Researcher: The target is a bacterial archease domain-containing protein: MNAPRWEHFPHQGDVGVRGLGASMEEAFCGAALALTATIADLDTVAPKERVEVKCSAPDKELLLVEWLNALVFEMATRQMLFSHFAVSIEDEHLVGEAWGEPVDRSKHDPAVEVKGATLSELHVERRPEGLWIAQCIVDV

The starting nanobody, numbered sequentially along its chain, is: QLQLVESGGGLVQAGGSMRLSCAASGTISNYNMGWHRQAPGKQRELVAKIYGGVPQADDSVKGRFTISRDNTKNTVYLQMNSLKVEDTAVYYCAAHGTTRNFDLYWGQGTQVTVSS

The two are predicted to dock like this:
Amino acid sequence: MNAPRWEHFPHQGDVGVRGLGASMEEAFCGAALALTATIADLDTVAPKERVEVKCSAPDKELLLVEWLNALVFEMATRQMLFSHFAVSIEDEHLVGEAWGEPVDRSKHDPAVEVKGATLSELHVERRPEGLWIAQCIVDV
Amino acid sequence: QLQLVESGGGLVQAGGSMRLSCAASGTISNYNMGWHRQAPGKQRELVAKIYGGVPQADDSVKGRFTISRDNTKNTVYLQMNSLKVEDTAVYYCAAHGTTRNFDLYWGQGTQVTVSS
Repeated sequence: MNAPRWEHFPHQGDVGVRGLGASMEEAFCGAALALTATIADLDTVAPKERVEVKCSAPDKELLLVEWLNALVFEMATRQMLFSHFAVSIEDEHLVGEAWGEPVDRSKHDPAVEVKGATLSELHVERRPEGLWIAQCIVDV
Repeated sequence: QLQLVESGGGLVQAGGSMRLSCAASGTISNYNMGWHRQAPGKQRELVAKIYGGVPQADDSVKGRFTISRDNTKNTVYLQMNSLKVEDTAVYYCAAHGTTRNFDLYWGQGTQVTVSS
């Protein structure tokens, strides 16, 4: 069982977050990993506490934005970071789980605060080889 | 700069009901919204949230508390039923933008006191 793949990509002064996987759900999990990786070293964030997120949107691209912005809200209002995710999507309704812990400056050494996921470079698609990608620019 | 003002708090007997309102100074249709509470000597905790129009109560109050929003009145509500003494806290409304203004806003809070 493989961890969801993720990467960052350059976009001028902001950060592109991209998740990759065999399904749209895996790609959404990868995008969430990329989101946390923008803030802190994922390896320092222990998956101790579970948070459930539910959201919906009119289409899969806007659903990604809603998913990432729900996580931004959870991180900001709970003062937590998340390092593990599970996502289930049906008819543009998302039920997600995030595991993490309270932010500890000495442990996590957060580099930036993500303000939100934007509509820039927003794509959720299955490539011809069968790989799903989910990506957008996040505002730091 | 969005301002949030909570109202509707007060004293209520255990088993009773109360509805909190969070009036926003501007359009909230592009905001994720939540209700949080802080009891004396405790950390602030989330009790309900609404993301993309999908309401969800925290497990600790599930079945008793319901969040809703009225975008035409720029107001978010928290319906609290079957109140317990442990629900006594200051309740705060929070808002986070989702499209072009990503700032996080908090209200001043409203006190809810549940007597036995």

Modeller: All structures and effects on binding here are computed from predicted interfaces, not measured.

Researcher: What happens with the nanobody mutations Asn32 to Lys, Gly52 to Asn, Val54 to Asn and Thr98 to His?

Modeller: Asn32 grazes a target helix, Val54 lies against target Lys54 through Ser56, and the Gly52 and Thr98 backbones hydrogen-bond to target Ser56 and Asn69, respectively. This variant is a far poorer predicted binder. It has no reliable placement, so the cause is unclear. The start remains our template.

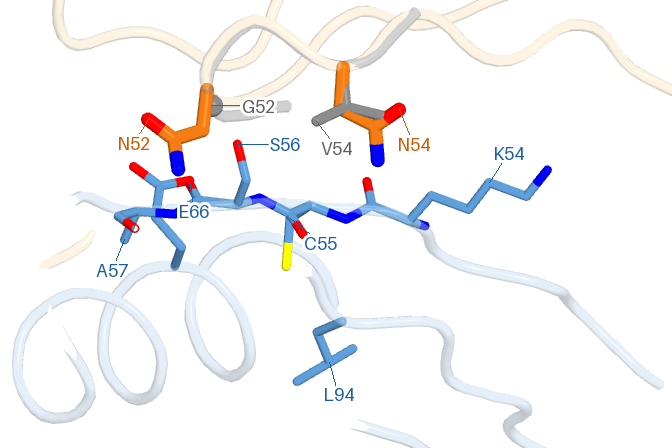
Val54 to Asn and Gly52 to Asn near target Lys54 and Ser56, with old side chains gray, new ones orange and target residues blue. The close-ups each come from a single predicted structure, whose polar contacts are dashed; the description keeps to bonds found in a majority of the models.

Researcher: And Asp58 to Ile with Phe102 to Thr?

Modeller: Asp58 brushes target Arg78, while Phe102 covers target Lys115 through Thr118 and Asp139. The calculation strongly disfavors the pair. Threonine probably cannot replace the ring's broad contact.

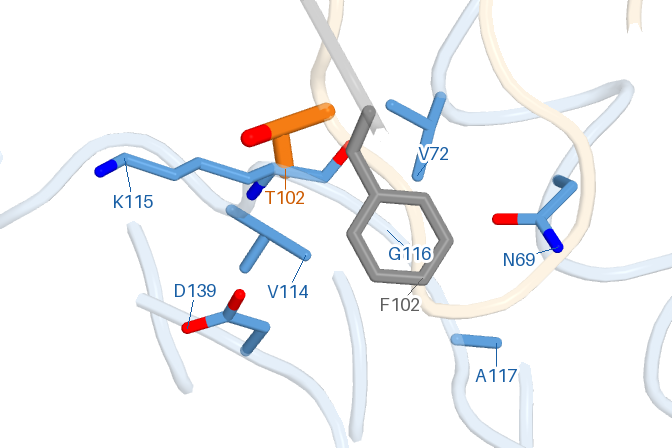
Phe102 to Thr near target Lys115 and Asp139.

Researcher: Ala95 to Tyr and His96 to Trp?

Modeller: Ala95 skims target Phe73; His96 meets target Val72 and Phe73 and hydrogen-bonds to the Lys115 backbone. The modelled interface deteriorates sharply. Two bulky rings may crowd this patch.

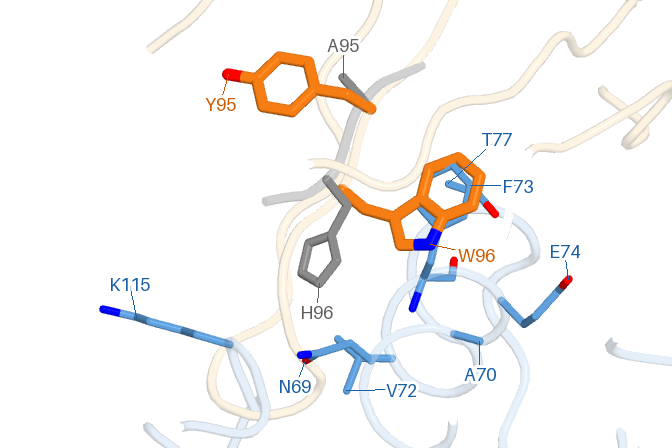
His96 to Trp and Ala95 to Tyr near target Val72 and Phe73.

Researcher: How about Tyr51 to His, Val54 to Tyr, Gln56 to His and Phe102 to Asp?

Modeller: Tyr51 hydrogen-bonds to target Glu74, Val54 and Gln56 line the target's Lys54 strand, and Phe102 reaches target Asp139. We expect a much weaker binder. Aspartate might repel Asp139, though no mutation is isolated.

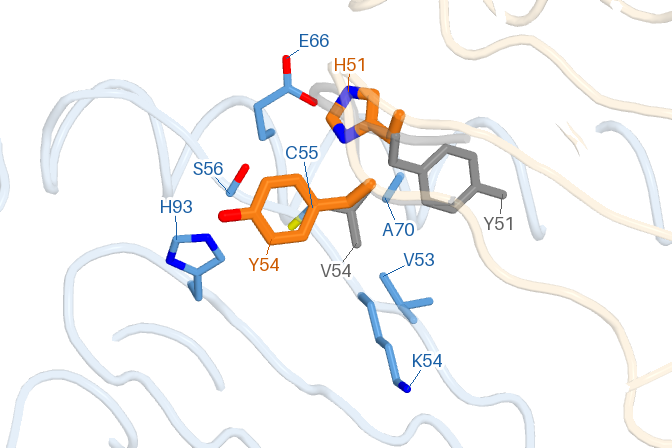
Tyr51 to His and Val54 to Tyr near target Val53 and Lys54.

Researcher: Met33 to Pro, Gly34 to Ala, Tyr51 to Arg and Gly52 to Ala?

Modeller: The first two scarcely reach target Phe73, Tyr51 rests against it, and Gly52 bonds to target Ser56. This combination is heavily disfavored by the calculation. Proline could distort the nanobody's strand, and arginine may suit the largely nonpolar patch poorly.

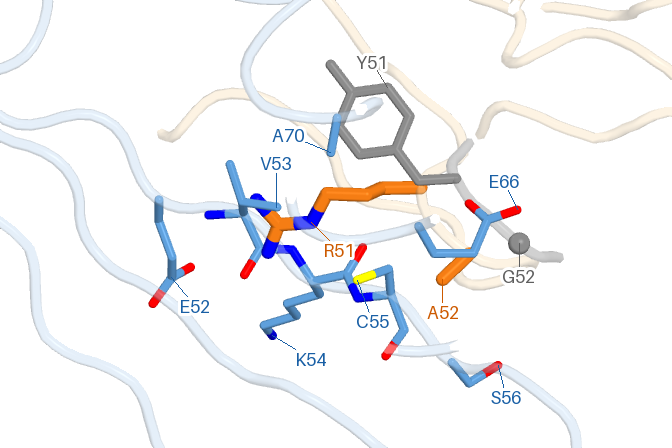
Tyr51 to Arg and Gly52 to Ala near target Ser56 and Ala70.

Researcher: Tyr51 to Val, Asp58 to Tyr, Thr98 to His and Leu104 to Ile?

Modeller: On the target, Tyr51 contacts Val53, Ala70, Phe73 and Glu74; Asp58 grazes Arg78, Thr98 bonds to Asn69, and Leu104 meets Phe73 and Thr77. The modelled interface deteriorates greatly. Valine lacks tyrosine's reach and hydroxyl, which may contribute.

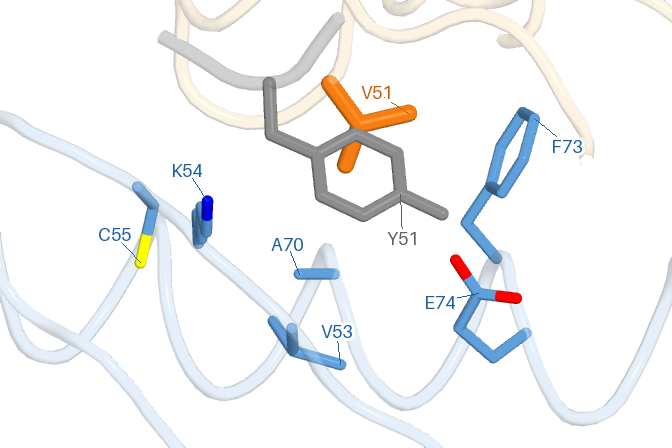
Tyr51 to Val near target Phe73 and Glu74.

Researcher: What about Lys49 to Ser, Asp58 to Glu, Thr98 to Ile and Phe102 to Met?

Modeller: Lys49 forms a salt bridge with target Glu74; the others sit by target Arg78, Asn69 and Lys115, respectively. This is a much poorer predicted binder, plausibly in part because serine cannot keep that charge pair.

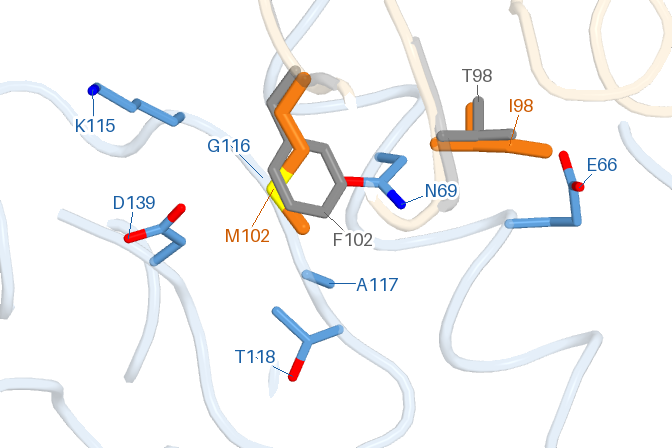
Phe102 to Met and Thr98 to Ile near target Asn69 and Lys115.

Researcher: Tyr51 to Val, Thr98 to Leu, Phe102 to Met and Leu104 to Ile?

Modeller: Phe102 covers the target's Lys115 strand, and the rest contact its Phe73 helix. The calculation disfavors this by a wide margin. The replacements are all hydrophobic, suggesting that greasiness cannot substitute for shape and hydrogen bonding.

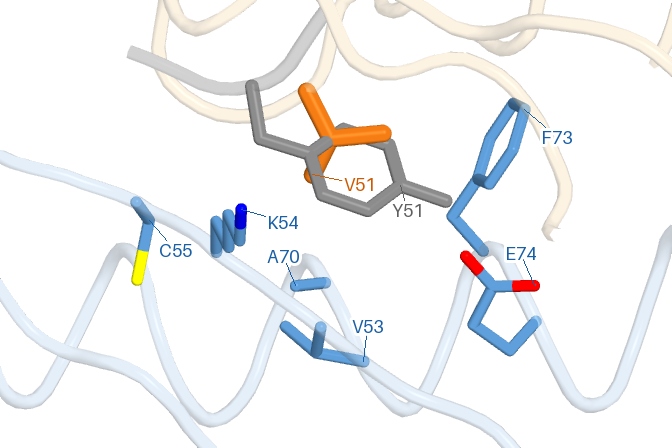
Tyr51 to Val near target Val53 and Ala70.

Researcher: Met33 to Phe with Phe102 to Gly?

Modeller: Met33 brushes target Phe73, and Phe102 spans target Lys115 through Thr118. The variant is expected to be a weaker binder. Phe33 remains marginal and Gly102 only grazes Lys115, so lost ring packing is the likely cost.

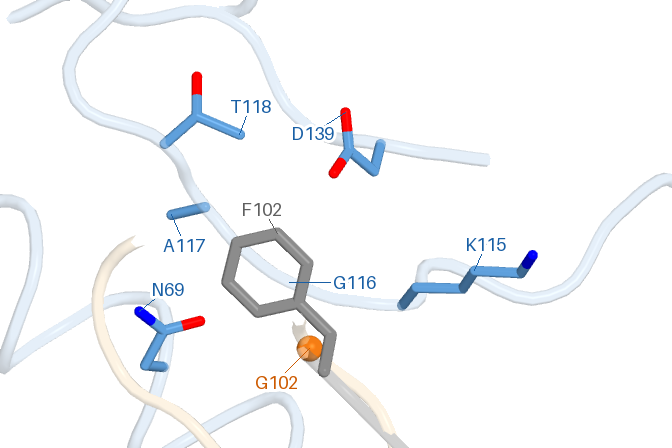
Phe102 to Gly near target Lys115 through Thr118.

Researcher: Met33 to Phe, Gly53 to Thr, His96 to Arg and Gly97 to Ser?

Modeller: Met33 skims target Phe73, His96 lies against it, and neither glycine makes lasting contact. The modelled interface deteriorates severely. Arginine may fit poorly or serine may constrain the loop, but no dependable geometry settles this.

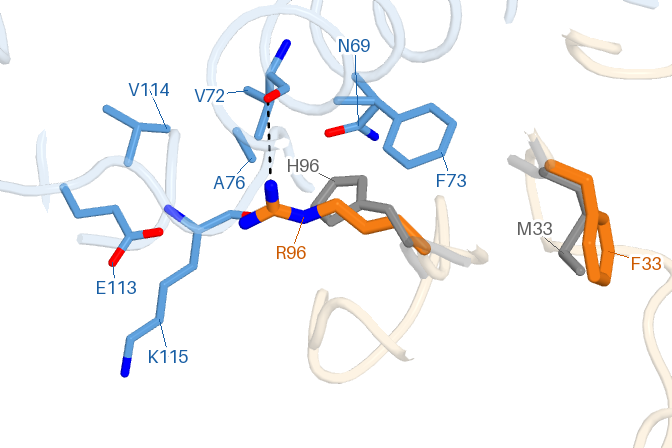
His96 to Arg and Met33 to Phe near target Phe73 and Lys115.

Researcher: Asn32 to Tyr, Thr98 to Tyr, Phe102 to Val and Leu104 to Met?

Modeller: Asn32, Thr98 and Leu104 face the target's Phe73 helix, and Phe102 its Lys115 strand. The result is a far poorer predicted binder. The tyrosines might crowd the helix.

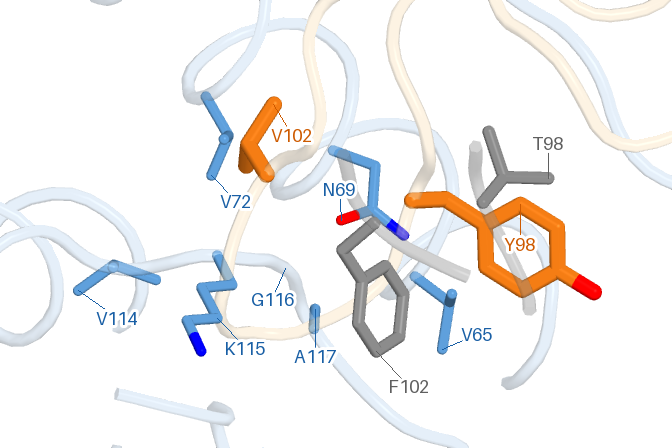
Phe102 to Val and Thr98 to Tyr near target Asn69 and Lys115.

Researcher: His96 to Met with Phe102 to Gly?

Modeller: His96 touches target Val72 and Phe73 and bonds to the backbone of target Lys115, where Phe102 also rests. The modelled interface improves greatly, making this the template. Met96 loses that bond but adds target Ala76, while Gly102 keeps little contact. Nanobody Asn32 and Thr98 gain contacts with target Asn69; Gln56 loses its bond to the target's Glu52 backbone, and Leu104 leaves Phe73. Since Gly102 also appeared in a disfavored variant, methionine's flexible, nonpolar fit probably drives the gain, though it is not isolated.

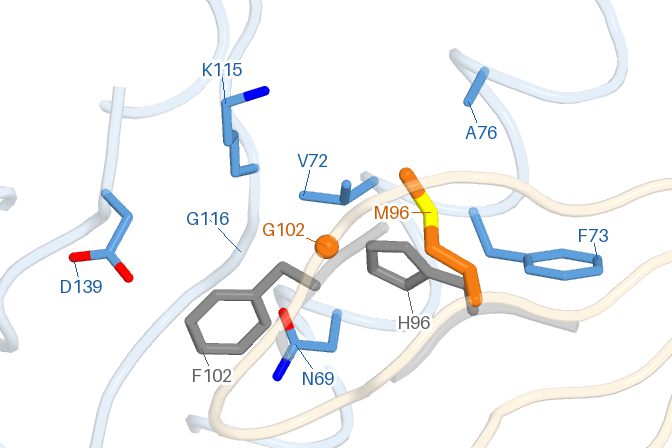
His96 to Met and Phe102 to Gly near target Val72, Phe73, Ala76 and Lys115.

Researcher: Met33 to Tyr and Gly52 to Tyr?

Modeller: Met33 grazes target Phe73, and Gly52's backbone bonds to target Ser56. Against the new template, this is expected to be a far weaker binder. Position 52 may have little room for any side chain.

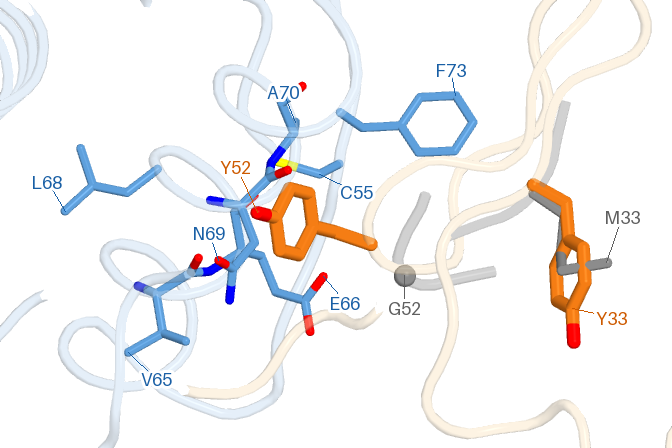
Gly52 to Tyr and Met33 to Tyr near target Cys55 and Phe73.

Researcher: Gln56 to Arg and Gly102 to Glu?

Modeller: Gln56 hydrogen-bonds to target Glu52 and the Lys54 backbone; Gly102 brushes target Lys115. The calculation strongly disfavors them. Although the charges look complementary, arginine may disrupt those bonds, and glutamate may approach target Asp139.

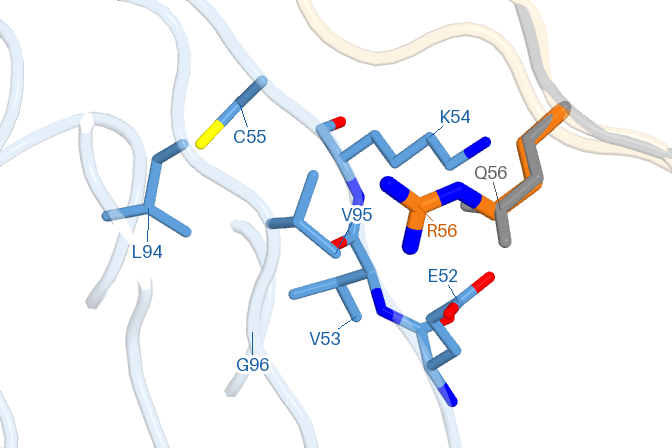
Gln56 to Arg near target Glu52 and Lys54.

Researcher: Met33 to Glu with Met96 to Gly?

Modeller: Met33 skims target Phe73, while Met96 covers target Val72, Phe73 and Ala76. The modelled interface deteriorates. Both new residues merely graze Phe73, which nanobody Leu104 regains, and the bond to target Asn69 shifts from nanobody Thr98 to Gly97. Losing methionine's packing probably outweighs these adjustments.

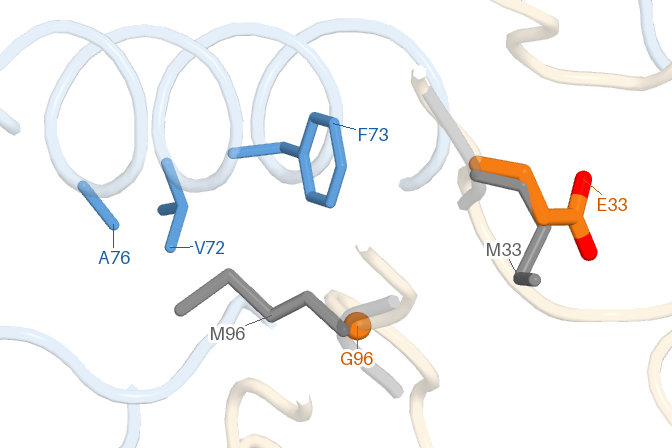
Met96 to Gly and Met33 to Glu near target Val72, Phe73 and Ala76.

Researcher: Gln56 to Trp and Leu104 to Phe?

Modeller: Gln56 bonds to target Glu52 and Lys54, and Leu104 rests on target Ala76 and Thr77. This gives a much poorer predicted binder. The rings may be too bulky, and tryptophan cannot reproduce glutamine's bonding.

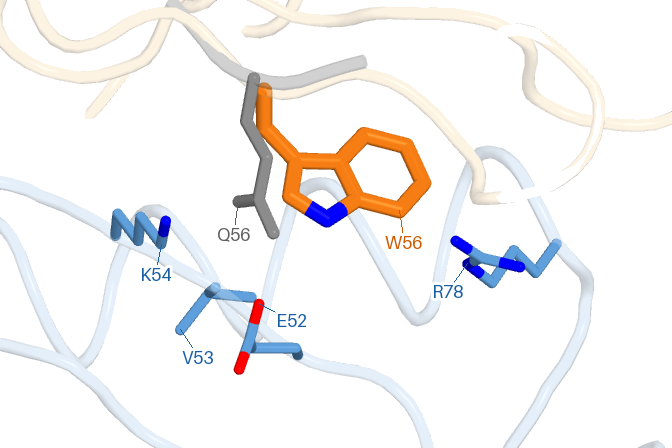
Gln56 to Trp near target Glu52 and Lys54.

Researcher: Met96 to Ala and Thr99 to Gly?

Modeller: Met96 lies along the target's Phe73 helix; Thr99 hardly reaches target Ala117. A much weaker binder is expected. Alanine is probably too short to fill methionine's place.

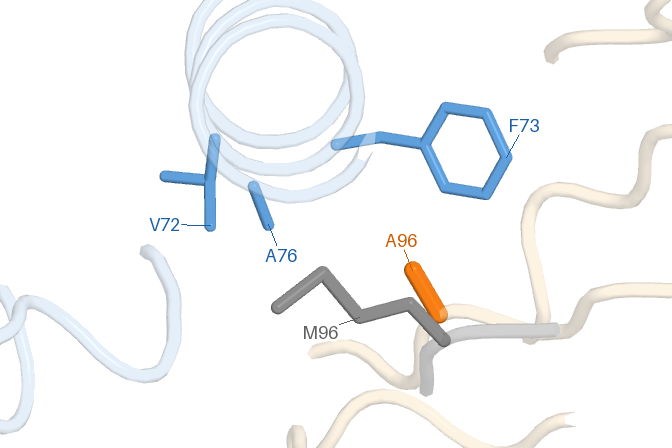
Met96 to Ala near target Val72, Phe73 and Ala76.

Researcher: Gly53 to Thr, Met96 to Lys, Thr99 to Gly and Gly102 to Phe?

Modeller: Gly53 has no stable contact, Met96 covers target Val72, Phe73 and Ala76, and Thr99 and Gly102 brush target Ala117 and Lys115. The calculation favors this variant, which becomes the template. Lys96 keeps methionine's contacts and hydrogen-bonds to the Lys115 backbone, while Phe102 regains its broad patch. Thr53 skims target Ser56, and Gly99 has no steady partner. The nanobody loses its Asn32 and Thr98 bonds to target Asn69 and Tyr51's packing against target Glu74. Lysine's long stem and polar tip, with the restored ring, plausibly outweigh those losses, but their contributions cannot be separated.

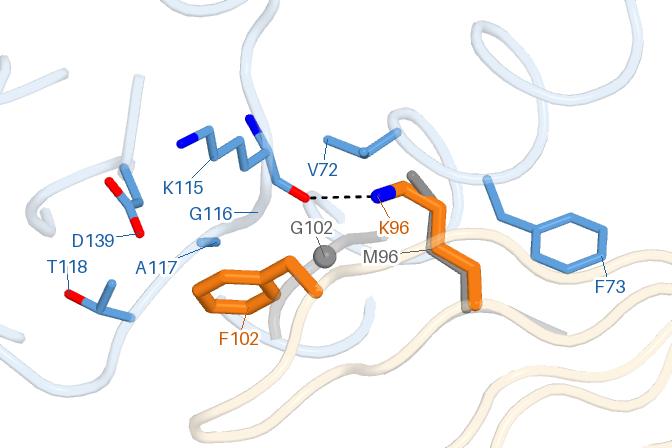
Met96 to Lys and Gly102 to Phe near target Phe73, Lys115 and Asp139.

Researcher: Which design ranks highest overall?

Modeller: That one, a far better predicted binder than the start, carrying Gly53 to Thr, His96 to Lys and Thr99 to Gly: QLQLVESGGGLVQAGGSMRLSCAASGTISNYNMGWHRQAPGKQRELVAKIYGTVPQADDSVKGRFTISRDNTKNTVYLQMNSLKVEDTAVYYCAAKGTGRNFDLYWGQGTQVTVSS

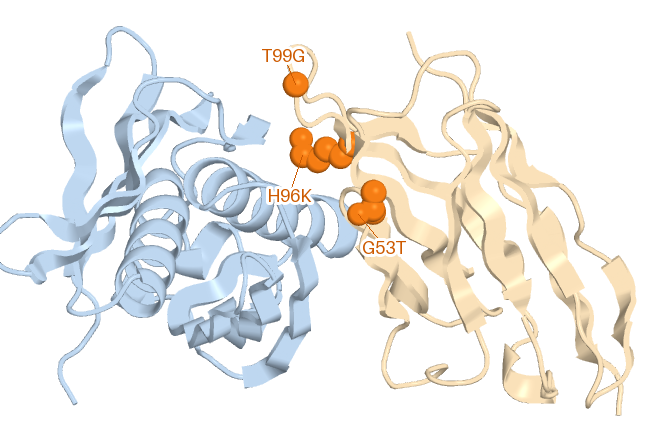
The final complex, target pale blue and nanobody pale orange, with side chains differing from the start as orange spheres.

Researcher: What does this target want from a binder?

Modeller: The predictions favor a long, flexible side chain at nanobody position 96, lysine or methionine, against target Val72, Phe73 and Ala76. Along that helix, they favor keeping nanobody Tyr51 for packing and its bond to target Glu74, Lys49 for the salt bridge, and hydrophobic Leu104 and Trp106 against target Thr77. Nanobody Gly52, nonpolar Val54 and hydrogen-bonding Gln56 suit the target's Lys54 strand. Phe102 covers its Lys115 strand, although glycine is tolerated alongside Met96.

They disfavor variants with tiny residues, tryptophan or arginine at nanobody position 96, acids at 102, or replacements for Tyr51, Gly52 or Gln56. Because the mutations come in groups, each preference remains an inference.